Editing a minibinder against an SCP domain protein from Elysia

A tyrosine on an exposed β-strand sits in the middle of this site, flanked on one side by an extended loop and on the other by helices that present two histidines, a tryptophan and a glutamate. The site belongs to an SCP domain-containing protein from Elysia, and the binder is a 75-residue miniprotein. All structures and binding outcomes described here come from computational prediction, and none has been measured.

Target sequence: MEDVRQQTLKTHNILRAKHGVAPLKLSDDLNVYAQSWSDTLLKNEVIKHSECMLNGSRIGENIAYRVSHQPQDLTGQEAVMHWYEEMKDHDFESEDFDPKTAHFAQVVWKGTQELGVGKSKSLDNRKSFIVCNYRPPGNLLGQIINNVSRAQ

Starting binder: QLPSFVEVSKDDTIFIRLPSGSPPVVLLLPAAENKEDARRLARAAGKGPEVIYASENFVIFQDEDGNLILVELPQ

The predicted pose of the binder on its target:
């Protein structure tokens, strides 16, 4: 678990540096939250967001799921890169929320400071969830242009 | 016809990055015996499911509420 958390953090921070934004740090309470949700998703066999509330405050959330016919591992780097690749469709001049690029926006969100990472996988290694939680949350209405910058 | 948040690779691996906000829910049903059984399971799980993706290994339905239903097929 610690290797997945460090790899996921490192990938975020490499990408964030490309956009001129400060690195994230892991937080224990966000890690516990993200892990618990990833376990819940696997147990319940459903893909949906958590309540996105921790200690009375909203948090951000990115969820990745992968299923394959053959056993295959989902890495933190792979999940983050899939989210980040939404950048090709992002309109940096728009304040409109775009669900097609919202994962990218959260990855590089200037105001976000903390990251939590959870991972669960099926016993046969064909199904994997990765959950990332963010504090403060990104994708806030009216704050997108200020928090999502082009790569430098 | 797949939503942008669903990707299928050349080895029939399905990757889903769940949209932020109030996105559709994705239901992961038990493996069906065949495509007809998959339709039966999907009809029990959602309202008016329509096939939006099918392969040797998977069927994906979208229901009237926009929710997705993913069903595995046996090999």
């Amino acid at each position: 678990m610690e290797d997945v958390r460090q790899q996921t953090l490192k990938t975020h921070n490499i990408l964030r540096a490309k956009h001129g934004v400060a690195p994230l740090k892991l937080s224990d309470d966000l890690n516990v939250y993200a892990q618990s949700w990833s376990d819940t998703l696997l147990k319940n066999e459903v893909i949906k967001h958590s309540e996105c509330m921790l200690n009375g405050s909203r948090i951000g959330e990115n969820i990745a799921y992968r299923v394959s016919h053959q056993p295959q591992d989902l890495t933190g780097q792979e999940a983050v890169m899939h989210w980040y690749e939404e950048m090709k469709d992002h309109d940096f001049e728009s304040e409109d929320f775009d669900p097609k690029t919202a994962h990218f926006a959260q990855v590089v969100w200037k105001g976000t400071q903390e990251l939590g990472v959870g991972k669960s996988k099926s016993l046969d290694n064909r199904k994997s969830f990765i959950v990332c939680n963010y504090r403060p949350p990104g994708n806030l209405l009216g704050q997108i242009i200020n928090n999502v910058s082009r790569a430098q | 016809q797949l939503p942008s948040f669903v990707e299928v690779s050349k080895d029939d691996t399905i990757f889903i990055r769940l949209p932020s906000g109030s996105p559709p829910v994705v239901l992961l049903l038990p493996a069906a015996e065949n495509k007809e059984d998959a339709r039966r399971l999907a009809r029990a799980a959602g309202k008016g499911p329509e096939v939006i993706y099918a392969s040797e290994n998977f069927v994906i339905f979208q229901d009237e509420d926009g929710n997705l239903i993913l069903v595995e097929l046996p090999q």

In the starting model, the binder's second strand pairs with the target strand that carries the central tyrosine, Tyr65. Binder Ile14 and Ile16 make backbone hydrogen bonds to target Val67 and Tyr65, and binder Leu18, in the following loop, continues the pattern with target Ile63. The binder's third strand makes a second seam, with its Val26 and Leu28 bonded to the backbone of target Ile47 and Glu45. Each mutant carries one edit to the template, meaning the best design so far, and is compared with it.

Mutant 1. The edit E72R lowers predicted affinity. Binder Glu72, on the sixth strand, forms salt bridges with target Arg126 and Lys127. Arginine gives up both and places its own positive charge close to Lys127. Trading attraction for repulsion at a basic patch is the likely cost, and the starting design remains the template.

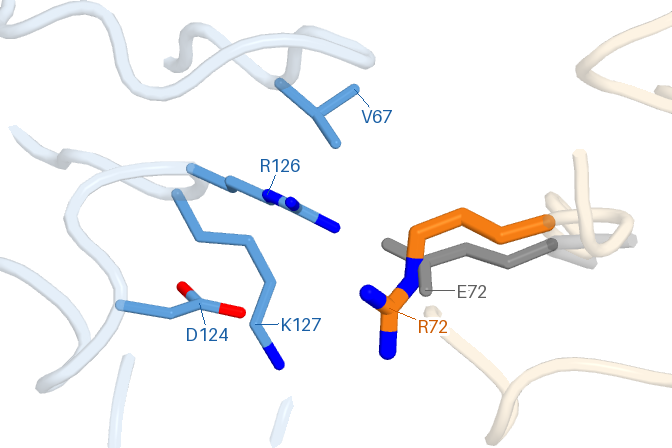
E72R, with the old side chain in gray, the new one in orange, and target Val67, Asp124, Arg126 and Lys127 in blue. Here and below, any dashes link polar atoms that lie close in one sampled model; the text counts only contacts that most of the models share.

Mutant 2. With R17K, predicted affinity is higher. Binder Arg17, in the loop just after the second strand, lies against target Trp83, Glu86 and His103 and forms a salt bridge with the glutamate. Lysine keeps all of this and adds a hydrogen bond to the backbone of target His82. Its compact ammonium group may fit this recess better than a broad guanidinium, reaching a backbone carbonyl while still pairing with the acid. R17K is carried forward.

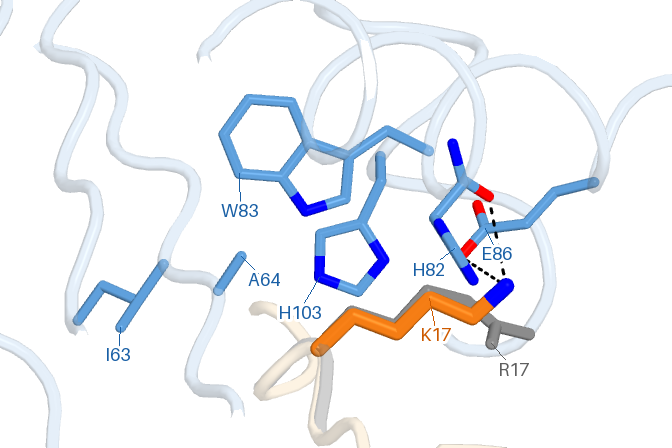
R17K among target Ile63, Ala64, His82, Trp83, Glu86 and His103.

Mutant 3. L70F is expected to reduce affinity sharply. Binder Leu70, on the sixth strand, only grazes target Val67, whereas phenylalanine rests against it. The added contact does not account for the loss. Possibly the rigid ring crowds its neighbours in the binder and disturbs how the sheet meets the target. Leucine stays.

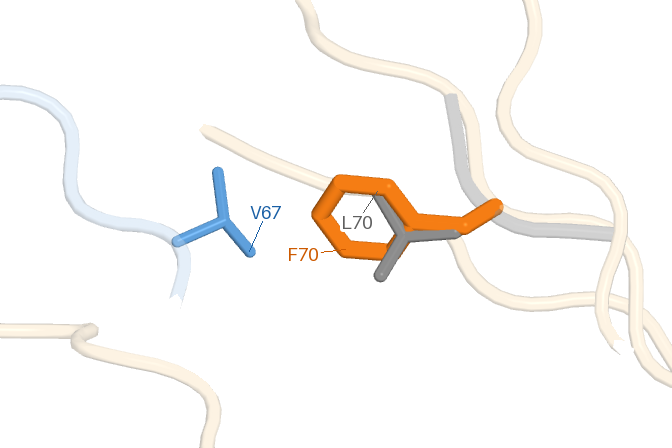
L70F beside target Val67.

Mutant 4. Predicted affinity is lower for T13F. Binder Thr13, on the second strand, sits against target Arg66 and Ser68 and hydrogen-bonds to target Gln72. Phenylalanine still touches the first two but has no hydroxyl to offer the glutamine. This corner of the target is polar, so a greasy ring is probably poor compensation for the lost bond. The template keeps threonine.

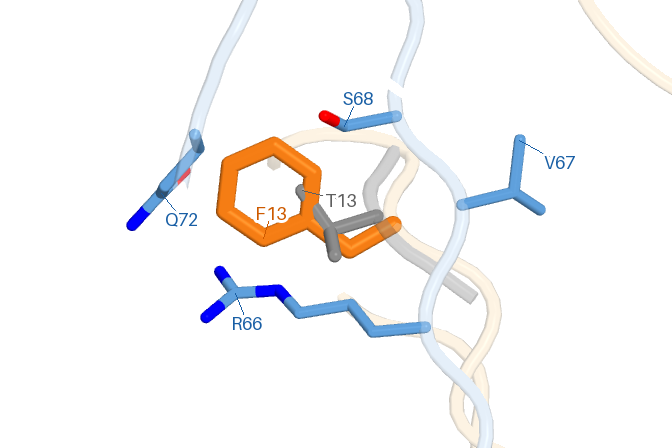
T13F with target Arg66, Val67, Ser68 and Gln72.

Mutant 5. P24L gives a much higher predicted affinity. Binder Pro24, in the loop leading into the third strand, has no consistent contact with the target, and leucine only brushes target Ile47 and Lys48. Meanwhile, binder Ser20 and Pro23 lose their packing against target Phe97 and His49, respectively. These contacts hardly explain so large a gain. Removing proline frees the backbone and restores an amide hydrogen, and leucine adds nonpolar bulk, so the loop may settle into a more favorable shape. The template now carries R17K and P24L.

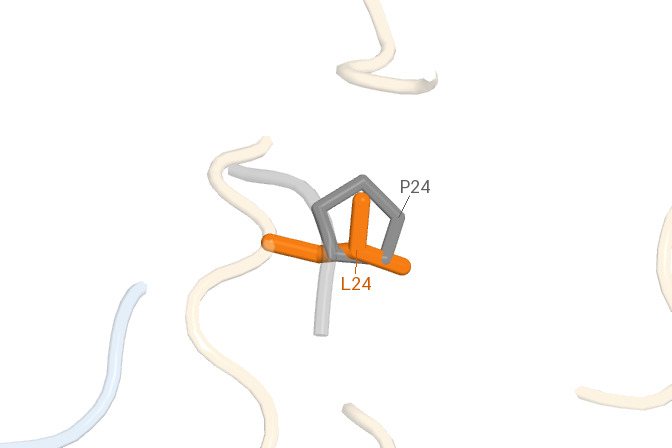
P24L, with no target residue near enough to be drawn.

Mutant 6. N57Y leaves predicted affinity essentially unchanged. Binder Asn57, in a loop, both touches target His69 and hydrogen-bonds to it. Tyrosine keeps the contact without the bond. A histidine can accommodate either a polar partner or an aromatic neighbour, so the two arrangements may be worth about the same, or this peripheral contact may simply count for little. The edit is not kept.

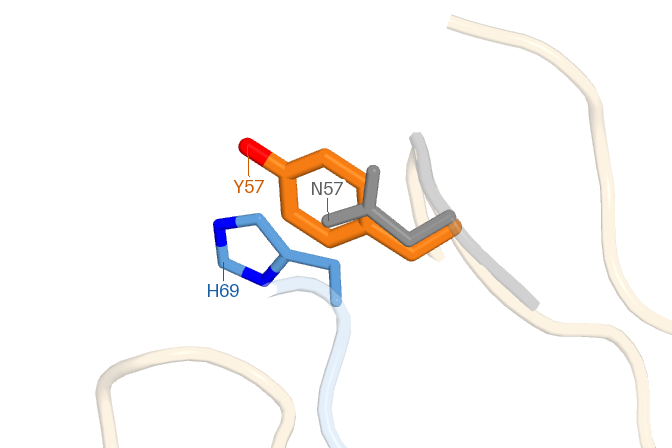
N57Y next to target His69.

Mutant 7. For L70R, predicted affinity is far lower. Like phenylalanine before it, arginine reaches target Val67, which the binder's leucine scarcely touches. Elsewhere, binder Lys17 no longer packs against target Glu86, and binder Leu18 loses both its packing and its backbone bond with target Ile63. An aromatic and a charged replacement have now each cost a great deal, which suggests that this position has little room for a larger side chain, whatever its chemistry. Leucine is again retained.

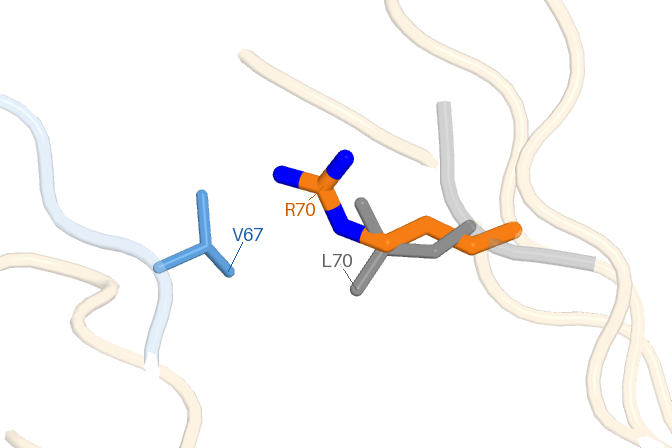
L70R beside target Val67.

Mutant 8. E72L is expected to reduce affinity greatly. The binder's salt bridges to target Arg126 and Lys127 disappear, and the leucine lies against target Val67 instead. Binder Leu18 also loses its packing on target Ile63. Because a neutral residue is penalized too, repulsion is unlikely to be the whole story of the earlier arginine mutant; the attraction between glutamate and the basic pair seems valuable in itself. Glu72 stays in the template.

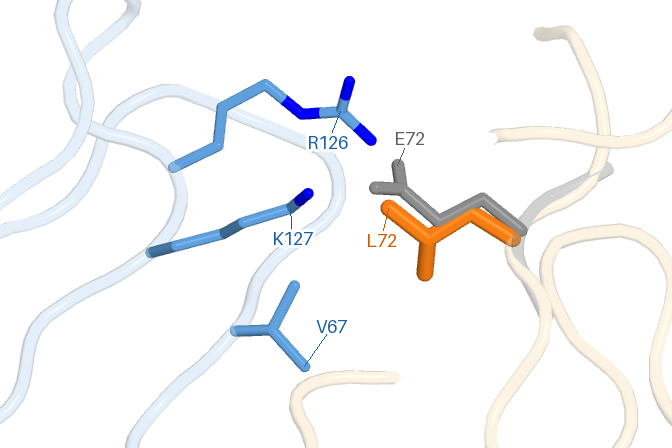
E72L with target Val67, Arg126 and Lys127.

Mutant 9. Predicted affinity drops with F15Y. In the current template, binder Phe15 projects from the second strand onto target Ala64, Leu74 and His82. Tyrosine keeps His82 but exchanges the two nonpolar partners for target Arg66, and the packing of binder Leu18 on target Ile63 is again absent. The added hydroxyl gains no hydrogen bond to the target and plausibly nudges the ring out of a mostly hydrophobic seat. Phenylalanine is kept.

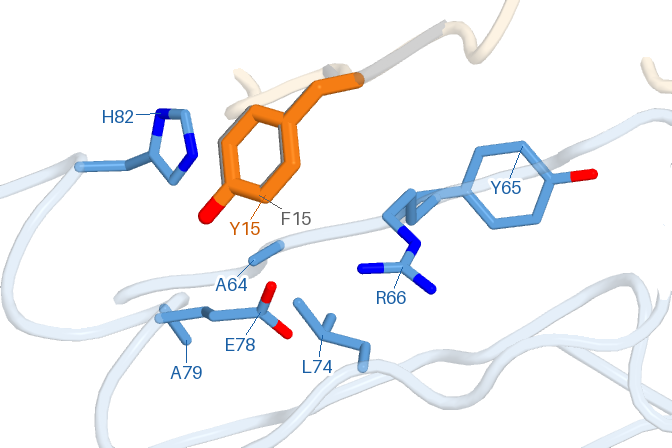
F15Y among target Ala64, Tyr65, Arg66, Leu74, Glu78, Ala79 and His82.

Mutant 10. The edit L18W makes predicted affinity much lower. Binder Leu18 nestles among target Ile47, Lys48, His49 and Ile63, while its backbone bonds to target Ile63 and His103. Tryptophan preserves both hydrogen bonds and loses only the packing on Ile63. That is a small change for such a penalty, and the indole may simply be too large to sit comfortably between the target's loop and strand. The template is unchanged.

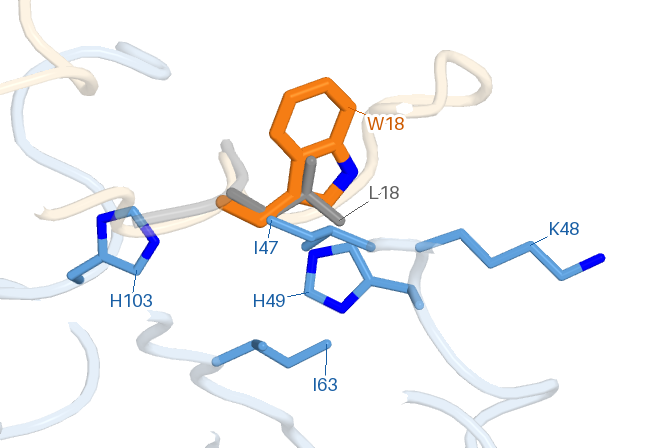
L18W with target Ile47, Lys48, His49, Ile63 and His103.

Mutant 11. P19S is expected to reduce affinity by a wide margin. Binder Pro19 makes a backbone hydrogen bond to target His49. Serine keeps it, adds another to target His103, and touches target Ala102 and His103, while binder Leu18 slips off target Ile63. The position thus gains contacts even as the design does worse. One reasonable inference is that the proline ring holds this loop in shape, and that the extra contacts cannot repay the added flexibility. Proline stays.

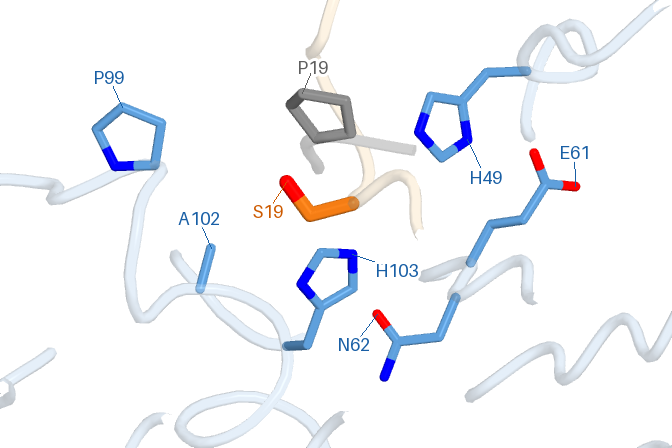
P19S near target His49, Glu61, Asn62, Pro99, Ala102 and His103.

Mutant 12. With L24K, predicted affinity falls steeply. Lysine skims target Ile47 and Lys48 just as the binder's leucine does, but binder Ile14 and Leu18 lose their packing on target Val67 and Ile63, respectively. The local contacts again say little. Since lysine also frees the backbone, the absence of proline is probably not enough to explain leucine's advantage. Its nonpolar side chain may matter, and a positive charge near target Lys48 may be unwelcome. Leu24 is retained.

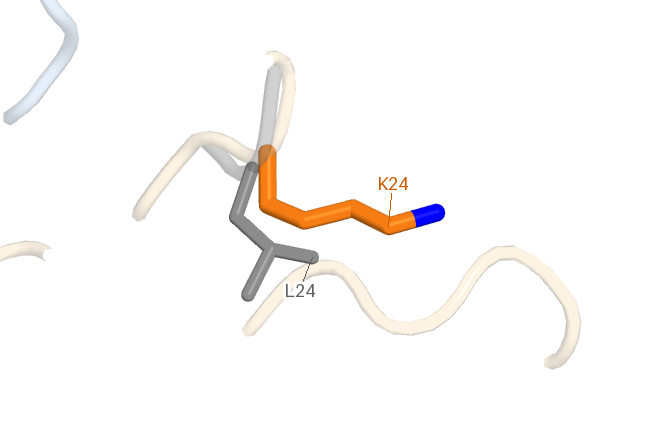
L24K, with no target residue lying close enough to be shown.

Mutant 13. I14R brings a large drop in predicted affinity. Binder Ile14 lies in the paired second strand, where its backbone bonds to target Val67 and its side chain rests on the same residue. With arginine, the complex cannot be modelled in any reliable arrangement, so there are no new contacts to interpret. A long, charged side chain is presumably a poor substitute for a β-branched, hydrophobic one at this seam. The edit is dropped.

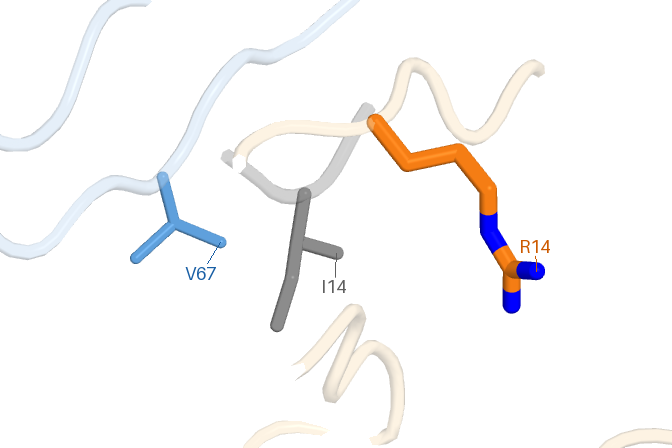
I14R beside target Val67.

Mutant 14. Predicted affinity is much lower for I14Q. Glutamine, too, leaves the binder's placement uncertain, and the original contacts with target Val67 cannot be followed. As glutamine is neutral, charge alone is unlikely to explain the two results. Both replacements are polar and lack the β-branching that favors a strand, so isoleucine may support the binder's own sheet as well as the pairing. It remains in the template.

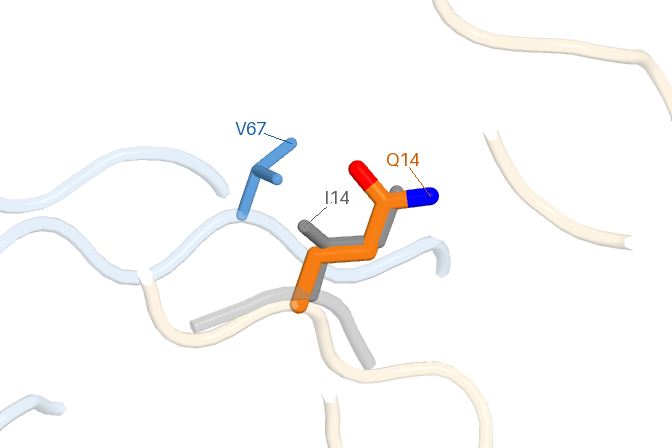
I14Q beside target Val67.

Mutant 15. S20P is expected to enhance affinity. In the template, binder Ser20 hovers at the edge of contact with several target residues, including His49, Phe97, Ala102 and His103. Proline settles against Ala102 and His103. Binder Pro19 now reaches target Pro99, and binder Leu18 gains a backbone bond to target His49. In exchange, Leu18 gives up its packing and backbone bond with target Ile63, and binder Ile14 its packing on target Val67. Consecutive prolines probably stiffen the loop in a shape that suits this surface. The gain also cautions against blaming earlier losses on the Ile63 contact alone. S20P joins the template.

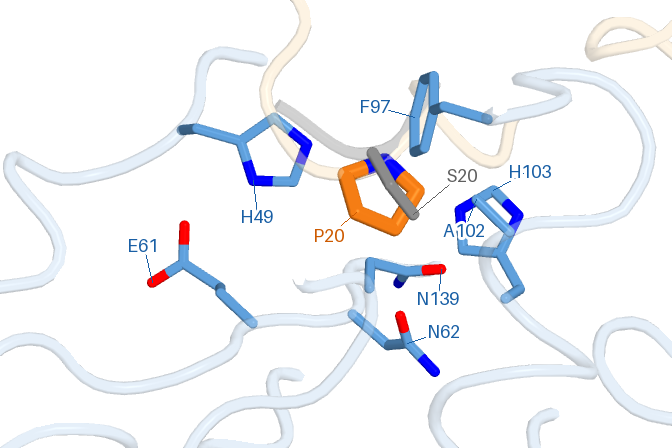
S20P near target His49, Glu61, Asn62, Phe97, Ala102, His103 and Asn139.

Mutant 16. F58Y makes no appreciable difference to predicted affinity. Binder Phe58, on the fifth strand, lies against target Val67 and Ser68. Tyrosine keeps the packing on Val67, loses that on Ser68, and hydrogen-bonds to the backbone of target Ser68 and His69. The new bonds may only repay the cost of taking water away from these polar groups. The template keeps phenylalanine.

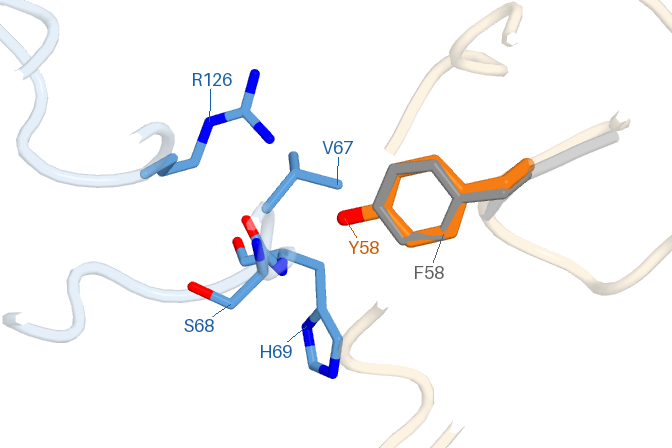
F58Y with target Val67, Ser68, His69 and Arg126.

The best design overall carries R17K, S20P and P24L, all in the loop between the binder's second and third strands. Its predicted affinity is far higher than that of the starting design, and its interface is modelled with confidence.

Final binder: QLPSFVEVSKDDTIFIKLPPGSPLVVLLLPAAENKEDARRLARAAGKGPEVIYASENFVIFQDEDGNLILVELPQ

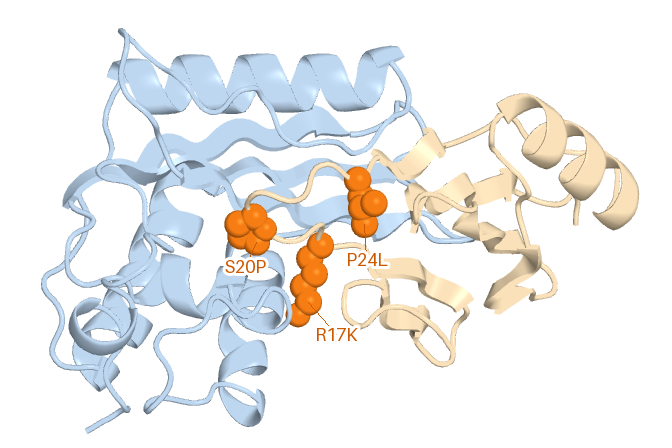
The whole final complex, with the target in pale blue, the binder in pale orange, and the side chains that differ from the start as orange spheres.

The predictions favor a binder that pairs its backbone with the target along two seams, one at target Tyr65 and Val67 and the other at target Glu45 and Ile47. Hydrophobic binder residues line these seams: Ile14 and Phe15 appear important, while Ile16, Val26 and Leu28 hold their contacts from start to finish but are untested. Around them, the models prefer lysine at binder position 17 for target Glu86 and the His82 backbone, glutamate at 72 for target Arg126 and Lys127, and a small hydrogen-bonding residue at 13 for target Gln72. The binder's loop does best with leucines at 18 and 24 and prolines at 19 and 20, while positions 57 and 58 tolerate tyrosine without benefit.

The changes to avoid, by these predictions, are polar residues at binder position 14, a hydroxyl on the ring at 15, extra bulk at 18 or 70, serine at 19, proline or lysine at 24, and loss of the acid at 72. Extra contacts alone are no guarantee of higher predicted affinity; the models favor a well-shaped loop, snug nonpolar side chains and matched charges.